Substitutions in a helical minibinder against a Flavobacteriales receiver domain protein

Target, the cyclic-phosphate processing Receiver domain-containing protein from Flavobacteriales: MKKTPPSYLFLDDLRIPSEAYSYPFNPIFLEKDWIIVCSYSEFVEWITQNGLPDCVSFDHDLSDVESLQEKTGFDCANWLVEYCMDNRLDCPAFYCHSMNPVGKSKILGLLMQFKSFQKSQ

Starting binder, 65 residues: SLTVAQKLDIFNPESGRRNAQIIEDAQNAGKSKDEVLEVMKKLLRQLVIDTNKAVAKAEAEEAAQ

Predicted complex (target, then binder):
């Protein structure tokens, strides 16, 4: 049985993965073929159309100014968790390359808790 | 003084283990997979609320310094 290649999704409105390598110094950003989405809407649309990626790396601060309320990487992580629960899917591997320490804490805290819940099943 | 991120205990392993135990207890009580999923949704939605409250509180305290 042939498996599809793992998919790596990179959420960032300004940077590419090689720029995230310099902070937070993680060689995975150079080693994988990342698919870049630049907004909450693109994040949701890509996953809805293509399915859950094998790995996601999140930025927090996004320039999605088209909505009445700006969406962040935390909103993407929350949407992802709801998507996984609604579709009975395991949490993907995740990283957070945000330079916003509060945003990084929020995103990692949510995803780590979700992953912990799934392990208890 | 400490940064907002350092003051926040958003990722709390003890609280995480408590919430995971709540899910395990529901499973052991014989709840359906749909019922367990609803418990999980409620806990994660409450975590989001608590996270936002903690961040707002920490930011207010830093601004008052």
């Amino acid at each position: 049985m042939k498996k599809t290649p793992p998919s790596y999704l990179f959420l960032d409105d300004l940077r590419i993965p090689s720029e995230a390598y310099s902070y937070p110094f993680n060689p995975i950003f150079l080693e994988k073929d990342w698919i870049i989405v630049c907004s909450y809407s693109e994040f949701v649309e890509w996953i809805t159309q293509n399915g859950l990626p094998d790995c996601v790396s999140f930025d927090h601060d996004l320039s999605d100014v088209e909505s009445l309320q700006e969406k962040t990487g935390f909103d993407c992580a929350n949407w992802l968790v709801e998507y996984c629960m609604d579709n009975r899917l395991d949490c993907p591997a995740f990283y957070c390359h945000s330079m916003n320490p509060v945003g990084k804490s929020k995103i990692l805290g949510l995803l780590m808790q979700f992953k912990s819940f799934q392990k208890s099943q | 003084s400490l940064t907002v991120a350092q003051k926040l205990d958003i990722f709390n392993p003890e609280s995480g283990r408590r919430n995971a135990q709540i899910i395990e207890d529901a499973q052991n009580a014989g709840k359906s997979k749909d019922e367990v999923l609803e418990v999980m949704k409620k806990l994660l939605r409450q975590l989001v609320i608590d996270t936002n409250k903690a961040v707002a509180k920490a930011e207010a305290e830093e601004a008052a310094q």

The site is mostly helical. Target residues Phe74, Met85, Leu110, Phe114 and Phe117 form a hydrophobic surface, with charged Glu82, Asp86 and Arg88 beside it. The starting binder lays helix 2 along this surface as far as target Val102 and Lys106, while helix 1 makes sparser contact. All structures and effects on binding described here are computed estimates, and none is a measurement. Each variant is made from and compared with the reference, meaning the best design so far.

Variant 1. K41R, in helix 2, ranks better than the starting design. Binder Lys41 rests against target Met85 and forms a salt bridge with Asp86. Arg41 keeps these contacts and also pairs with target Glu82. Its broad guanidinium group can span neighbouring carboxylates, which may be what helps in this background. The variant becomes the reference.

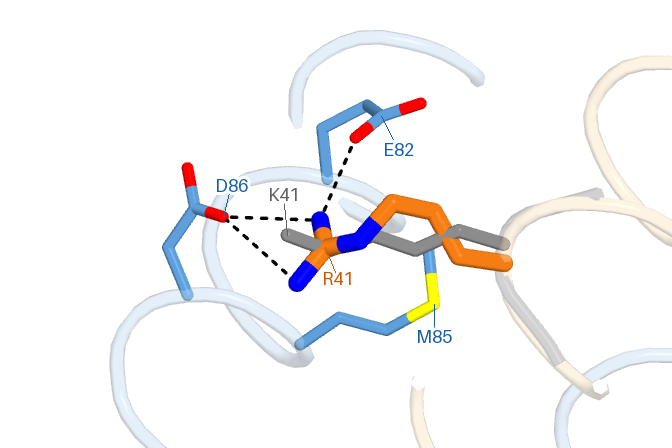
K41R beside target Glu82, Met85 and Asp86, with the old side chain in gray, the new one in orange and target residues in blue. In every panel, a dashed line is a polar contact in that particular model; some don't hold up in repeat predictions, and the text doesn't count them.

Variant 2. V55A, late in helix 2, leaves predicted affinity about the same. Binder Val55 lies against target Val102 and Lys106, which the shorter alanine hardly reaches. Meanwhile binder Asn52 gains a hydrogen bond to target Lys106. Either that bond compensates or the lost packing matters little. Val55 stays.

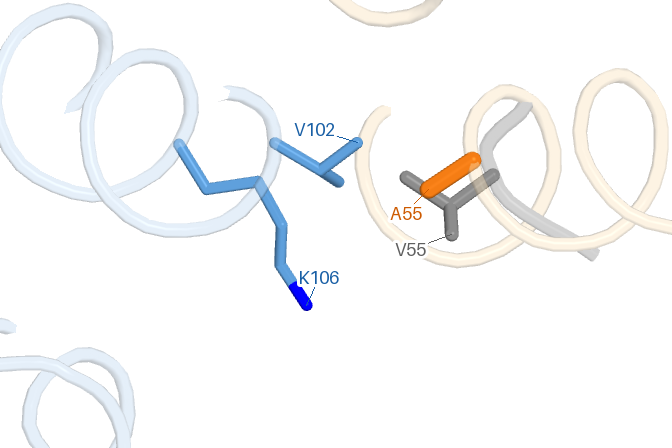
V55A with target Val102 and Lys106.

Variant 3. With M40R in helix 2, predicted affinity is far lower. Binder Met40 sits among target Met85, Phe114, Phe117 and Gln121. The variant cannot be placed reliably on the target, so its contacts are unknown. The likely cost is burying a charge in a largely nonpolar pocket, and the substitution is dropped.

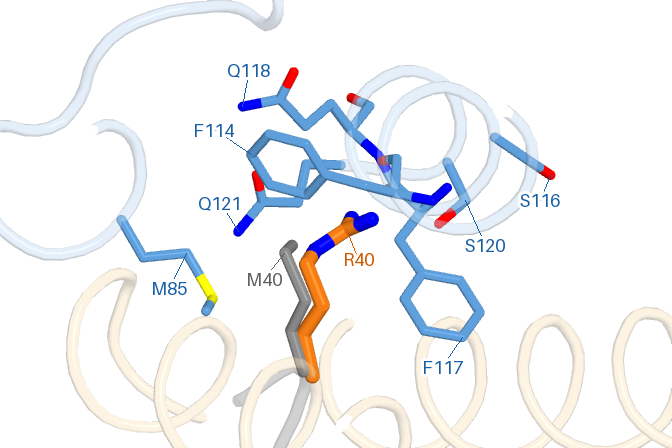
M40R laid onto the reference pose, near target Met85, Phe114, Phe117 and Gln121.

Variant 4. D34E, near the start of helix 2, ranks far worse. Binder Asp34 forms a salt bridge with Arg88 in a target loop, whereas Glu34 only grazes that residue. The charge is unchanged, so the extra methylene probably carries the carboxylate out of position. The reference keeps Asp34.

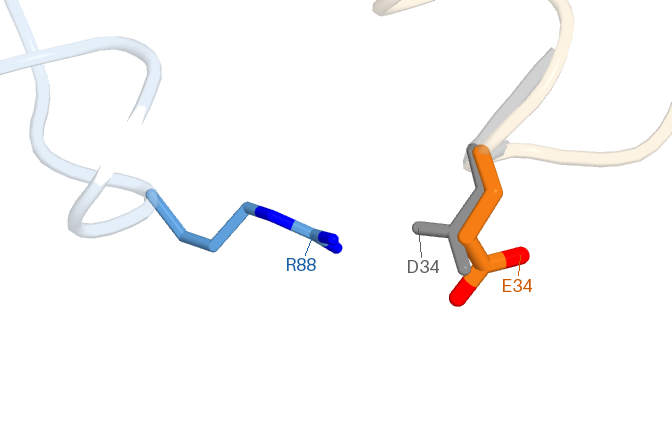
D34E and target Arg88.

Variant 5. Predicted affinity is higher with M40F. Like the methionine, binder Phe40 contacts target Met85, Phe114 and Phe117, though it no longer touches Gln121. An aromatic ring plausibly fills this phenylalanine-lined pocket better than a flexible chain. Other contacts shift too and may contribute: binder Phe11 meets target Lys106, binder Val36 meets target Phe117, and binder Gln27 hydrogen-bonds to target Gln121. Binder Asn19 and Leu43 leave target Phe117, and binder Leu44 leaves target Met85. The reference now carries K41R and M40F.

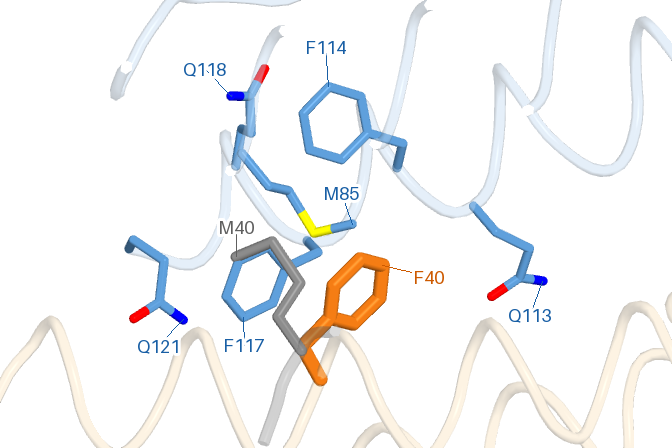
M40F among target Met85, Phe114, Phe117 and Gln121.

Variant 6. R41I ranks far worse than the new reference. Binder Arg41 pairs with target Glu82 and Asp86 and leans on Met85, although it also lies near the like charge of target Arg88. With isoleucine, no dependable binding arrangement emerges. A short, branched hydrocarbon cannot form salt bridges, and their loss presumably outweighs any relief from repulsion. Arg41 is retained.

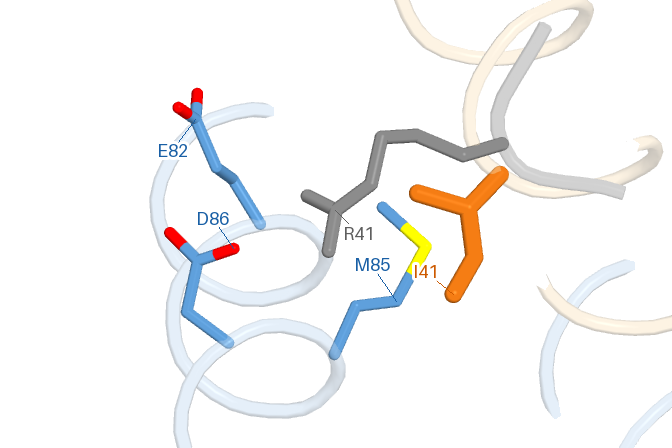
R41I with target Glu82, Met85 and Asp86.

Variant 7. L37W, in helix 2, gives a much lower predicted affinity. Binder Trp37 touches the same target residues as Leu37, namely Met85, Arg88 and Phe117, and binder Asn19 gains a hydrogen bond to target Gln113. These contacts do not explain the drop, though the indole may be too bulky to fit comfortably. Leu37 stays.

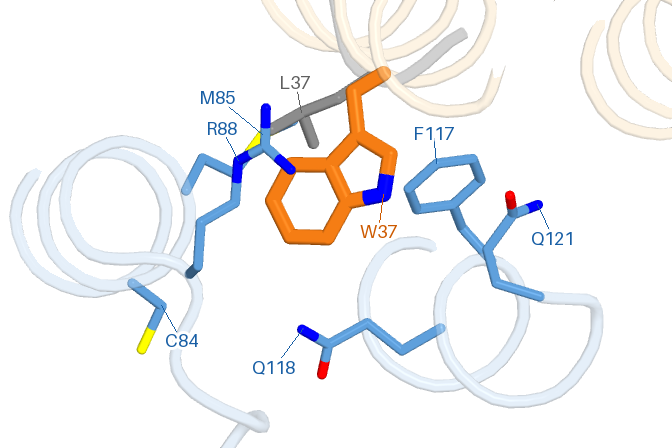
L37W near target Met85, Arg88 and Phe117.

Variant 8. The helix 2 substitution N52M ranks much worse. In the reference, binder Asn52 hydrogen-bonds to target Lys106, while the placement of the variant is too uncertain to read contacts from. Methionine is longer and lacks the amide oxygen that can accept a bond from lysine, which may account for the loss. It is not carried forward.

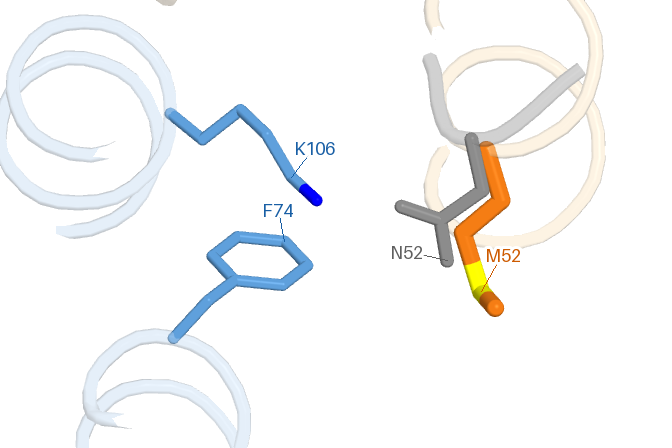
N52M superimposed on the reference pose, with target Phe74 and Lys106.

Variant 9. I10E, in helix 1, gives a far higher predicted affinity. Binder Ile10 lies against target Lys106, yet Glu10 makes no lasting contact with the target. The gains appear at its neighbours: binder Leu8 settles against target Ser105 and Lys106, and binder Asp9 hydrogen-bonds to Ser105. Binder Phe11 comes away from target Lys106 and Gly109. One reading is that glutamate prefers solvent and so favors a different seating of helix 1. I10E joins M40F and K41R in the reference.

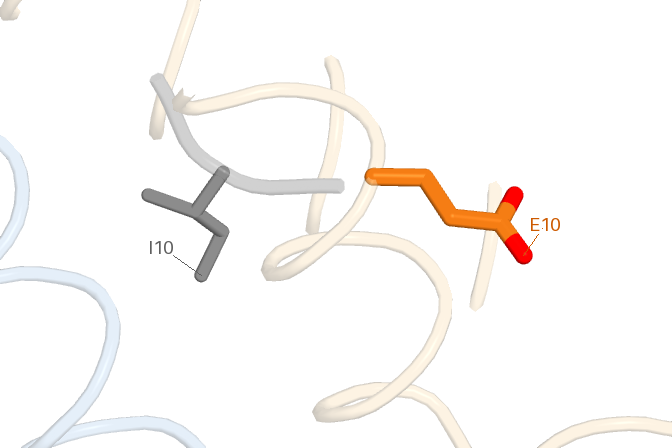
I10E with the previous binder laid onto the new pose, and no target residue near enough to draw.

Variant 10. L37M ranks level with this reference. Binder Leu37 now contacts target Met85 and Phe117, and Met37 keeps Met85 while exchanging Phe117 for Arg88. A flexible hydrophobic chain of similar size appears to serve equally well. With no gain, Leu37 remains.

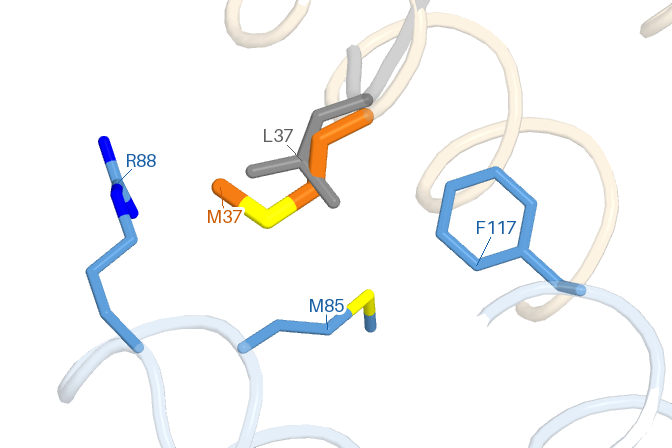
L37M with target Met85, Arg88 and Phe117.

Variant 11. Predicted affinity is essentially unchanged by L44Y, in the middle of helix 2. Binder Leu44 sits against target Val81 and Leu110. Tyr44 preserves that packing, reaches target Met85 and hydrogen-bonds to target Asn78. The added contacts bring no net benefit, perhaps because removing water from the hydroxyl offsets them. The reference keeps Leu44.

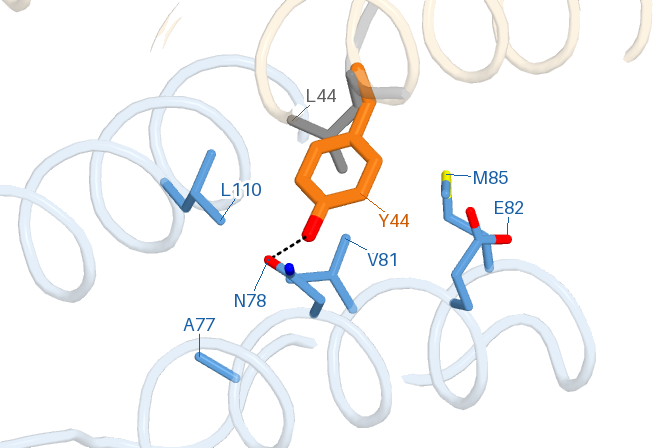
L44Y among target Asn78, Val81, Met85 and Leu110.

Variant 12. At the same position, L44P ranks far worse. Where binder Leu44 covers target Val81 and Leu110, the proline variant yields no trustworthy complex. Proline lacks the backbone NH needed for helical hydrogen bonding, so it probably distorts the main binding helix as well as removing hydrophobic bulk. It is discarded.

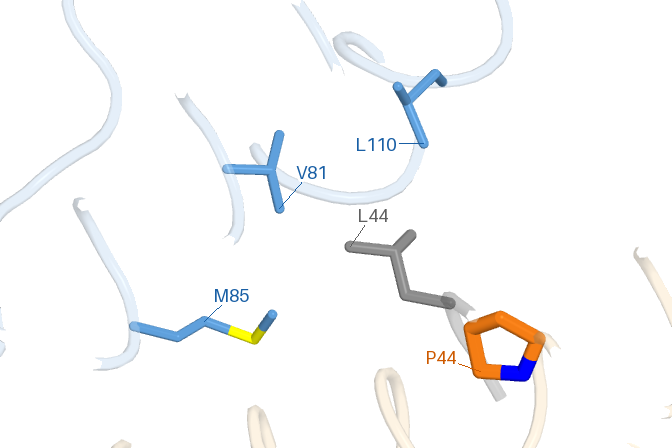
L44P laid onto the reference pose, beside target Val81, Met85 and Leu110.

Variant 13. N12L, in helix 1, makes no clear difference to the ranking. Binder Asn12 hydrogen-bonds to the backbone and side chain of target Ser105, whereas Leu12 rests on target Gly109. Glycine leaves an open patch on a helix, and covering it seems to be worth about as much as the polar bonds. Asn12 stays.

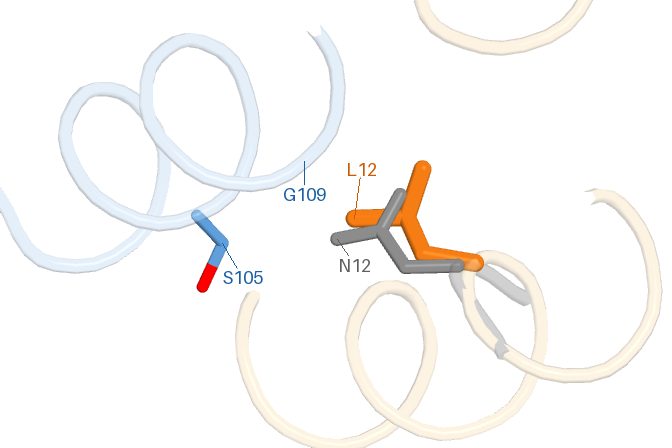
N12L with target Ser105 and Gly109.

Variant 14. With L37F, predicted affinity holds steady. Binder Phe37 keeps the leucine's contact with target Met85 but loses Phe117, and binder Val48 picks up target Leu110. Since leucine, methionine and phenylalanine are all tolerated, the tryptophan result may reflect a size limit, although it comes from an earlier reference. The substitution is not kept.

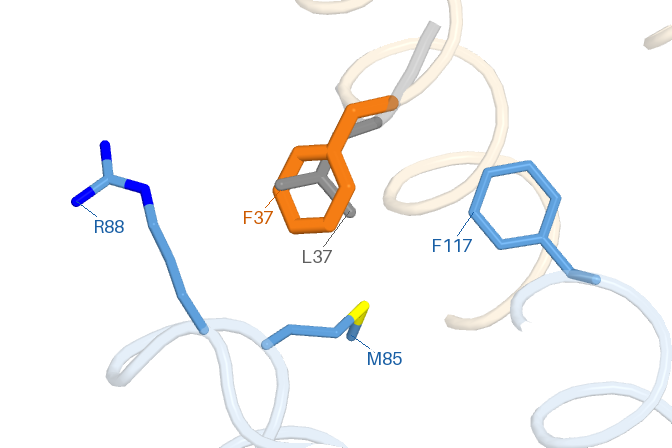
L37F beside target Met85, Arg88 and Phe117.

Variant 15. S15N, in helix 1, ranks about the same as the reference. Binder Ser15 and Asn15 each hydrogen-bond to target Gln113. The flexible glutamine can both donate and accept, so it probably accommodates either small polar partner. Ser15 is retained.

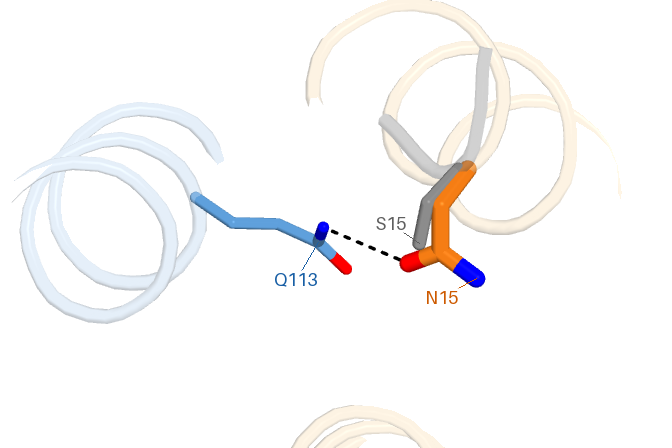
S15N and target Gln113.

Variant 16. One residue along, G16S has no appreciable effect on predicted affinity. Binder Gly16 only brushes target Gln113, and Ser16 makes fuller contact with it. There is room for a small side chain, but the added surface is apparently too little to matter. Gly16 remains.

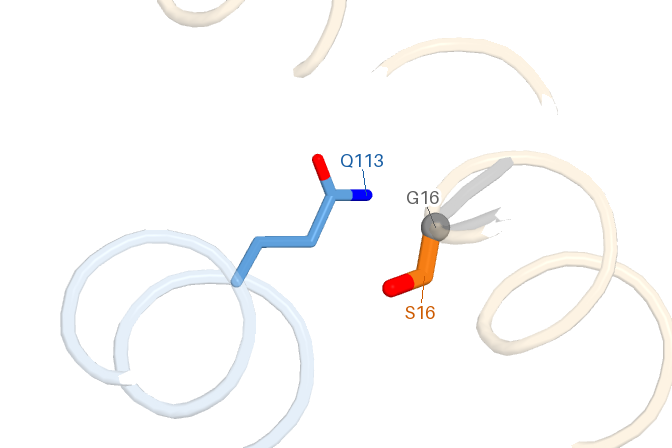
G16S next to target Gln113.

Variant 17. A5P, near the start of helix 1, ranks neither better nor worse. Binder Pro5 lies against target Pro101 and Val102 just as Ala5 does, while binder Leu8 trades target Lys106 for Val102. The first turn of a helix does not need its backbone NH groups for helical bonds, which probably explains the contrast with L44P. Ala5 stays.

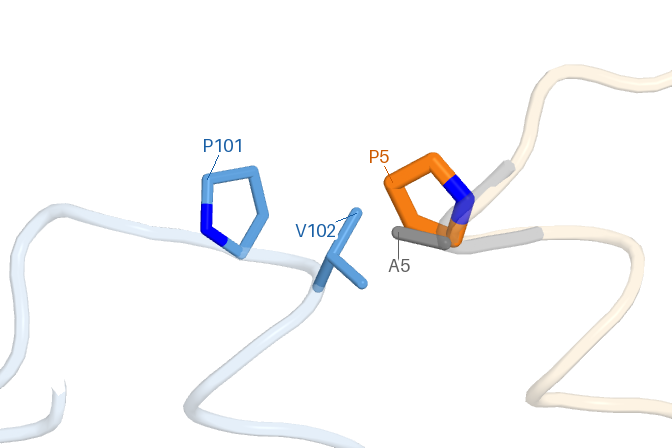
A5P with target Pro101 and Val102.

Variant 18. Predicted affinity for A5G is comparable to that of the reference. Without the methyl group, binder position 5 loses its packing against target Pro101 and Val102 and only skims Val102 and Ser105. This suggests that the peripheral contact contributes little. The reference is unchanged.

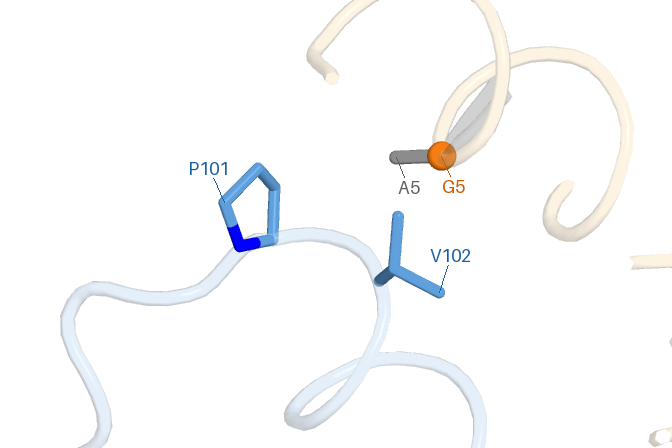
A5G beside target Pro101 and Val102.

Variant 19. R41K, which restores the starting residue, ranks on a par with the reference. Binder Lys41 keeps the contact with target Met85 and the salt bridge to Asp86, but gives up the arginine's bridge to Glu82. The advantage of arginine in variant 1 therefore seems to depend on background, perhaps mattering less once M40F and I10E are present. Arg41 is retained.

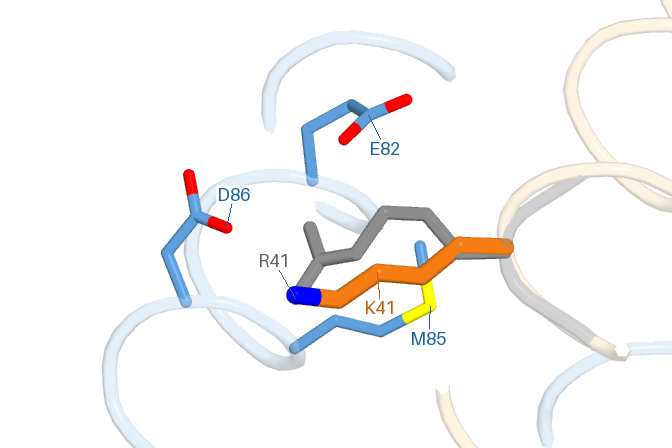
R41K with target Glu82, Met85 and Asp86.

The best design is variant 9, carrying I10E, M40F and K41R. It ranks far better than the start, and its interface is predicted with confidence.

Final binder: SLTVAQKLDEFNPESGRRNAQIIEDAQNAGKSKDEVLEVFRKLLRQLVIDTNKAVAKAEAEEAAQ

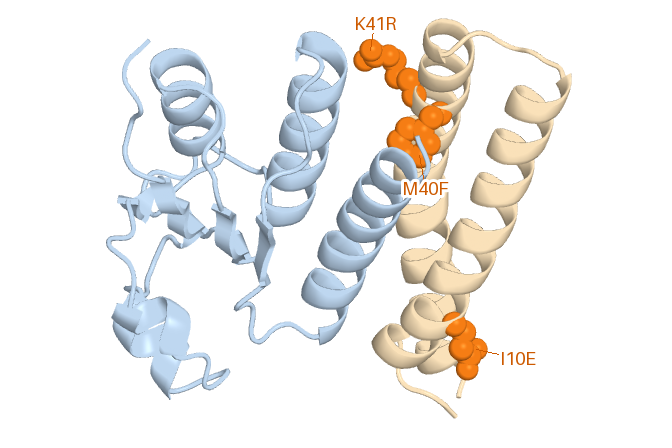
The final complex, with the target in pale blue, the binder in pale orange and the I10E, M40F and K41R side chains as orange spheres.

For this target, the predictions favor a hydrophobic stripe on an unbroken helix 2. Binder position 40 does best with phenylalanine against target Met85, Phe114 and Phe117. Binder position 37 accepts leucine, methionine or phenylalanine, and position 44 accepts leucine or tyrosine. Binder Leu47, Val48 and Thr51 continue the stripe across target Leu110 and Phe74, though they are not varied here.

Around the stripe, the predictions favor matched polar partners. Binder position 34 suits a short acid facing target Arg88, position 41 suits arginine or lysine beside target Glu82 and Asp86, and position 52 suits asparagine facing target Lys106. On helix 1, glutamate is strongly preferred to isoleucine at position 10, apparently through its effect on how neighbouring residues meet target Ser105 and Lys106. Binder positions 5, 12, 15, 16 and 55 tolerate the substitutions tried, and extra contacts alone do not ensure higher predicted affinity.

The binder changes to avoid, by these predictions, are arginine in the hydrophobic pocket at 40, tryptophan at 37, proline in mid-helix at 44, the longer acid at 34, and nonpolar replacements at 41 or 52.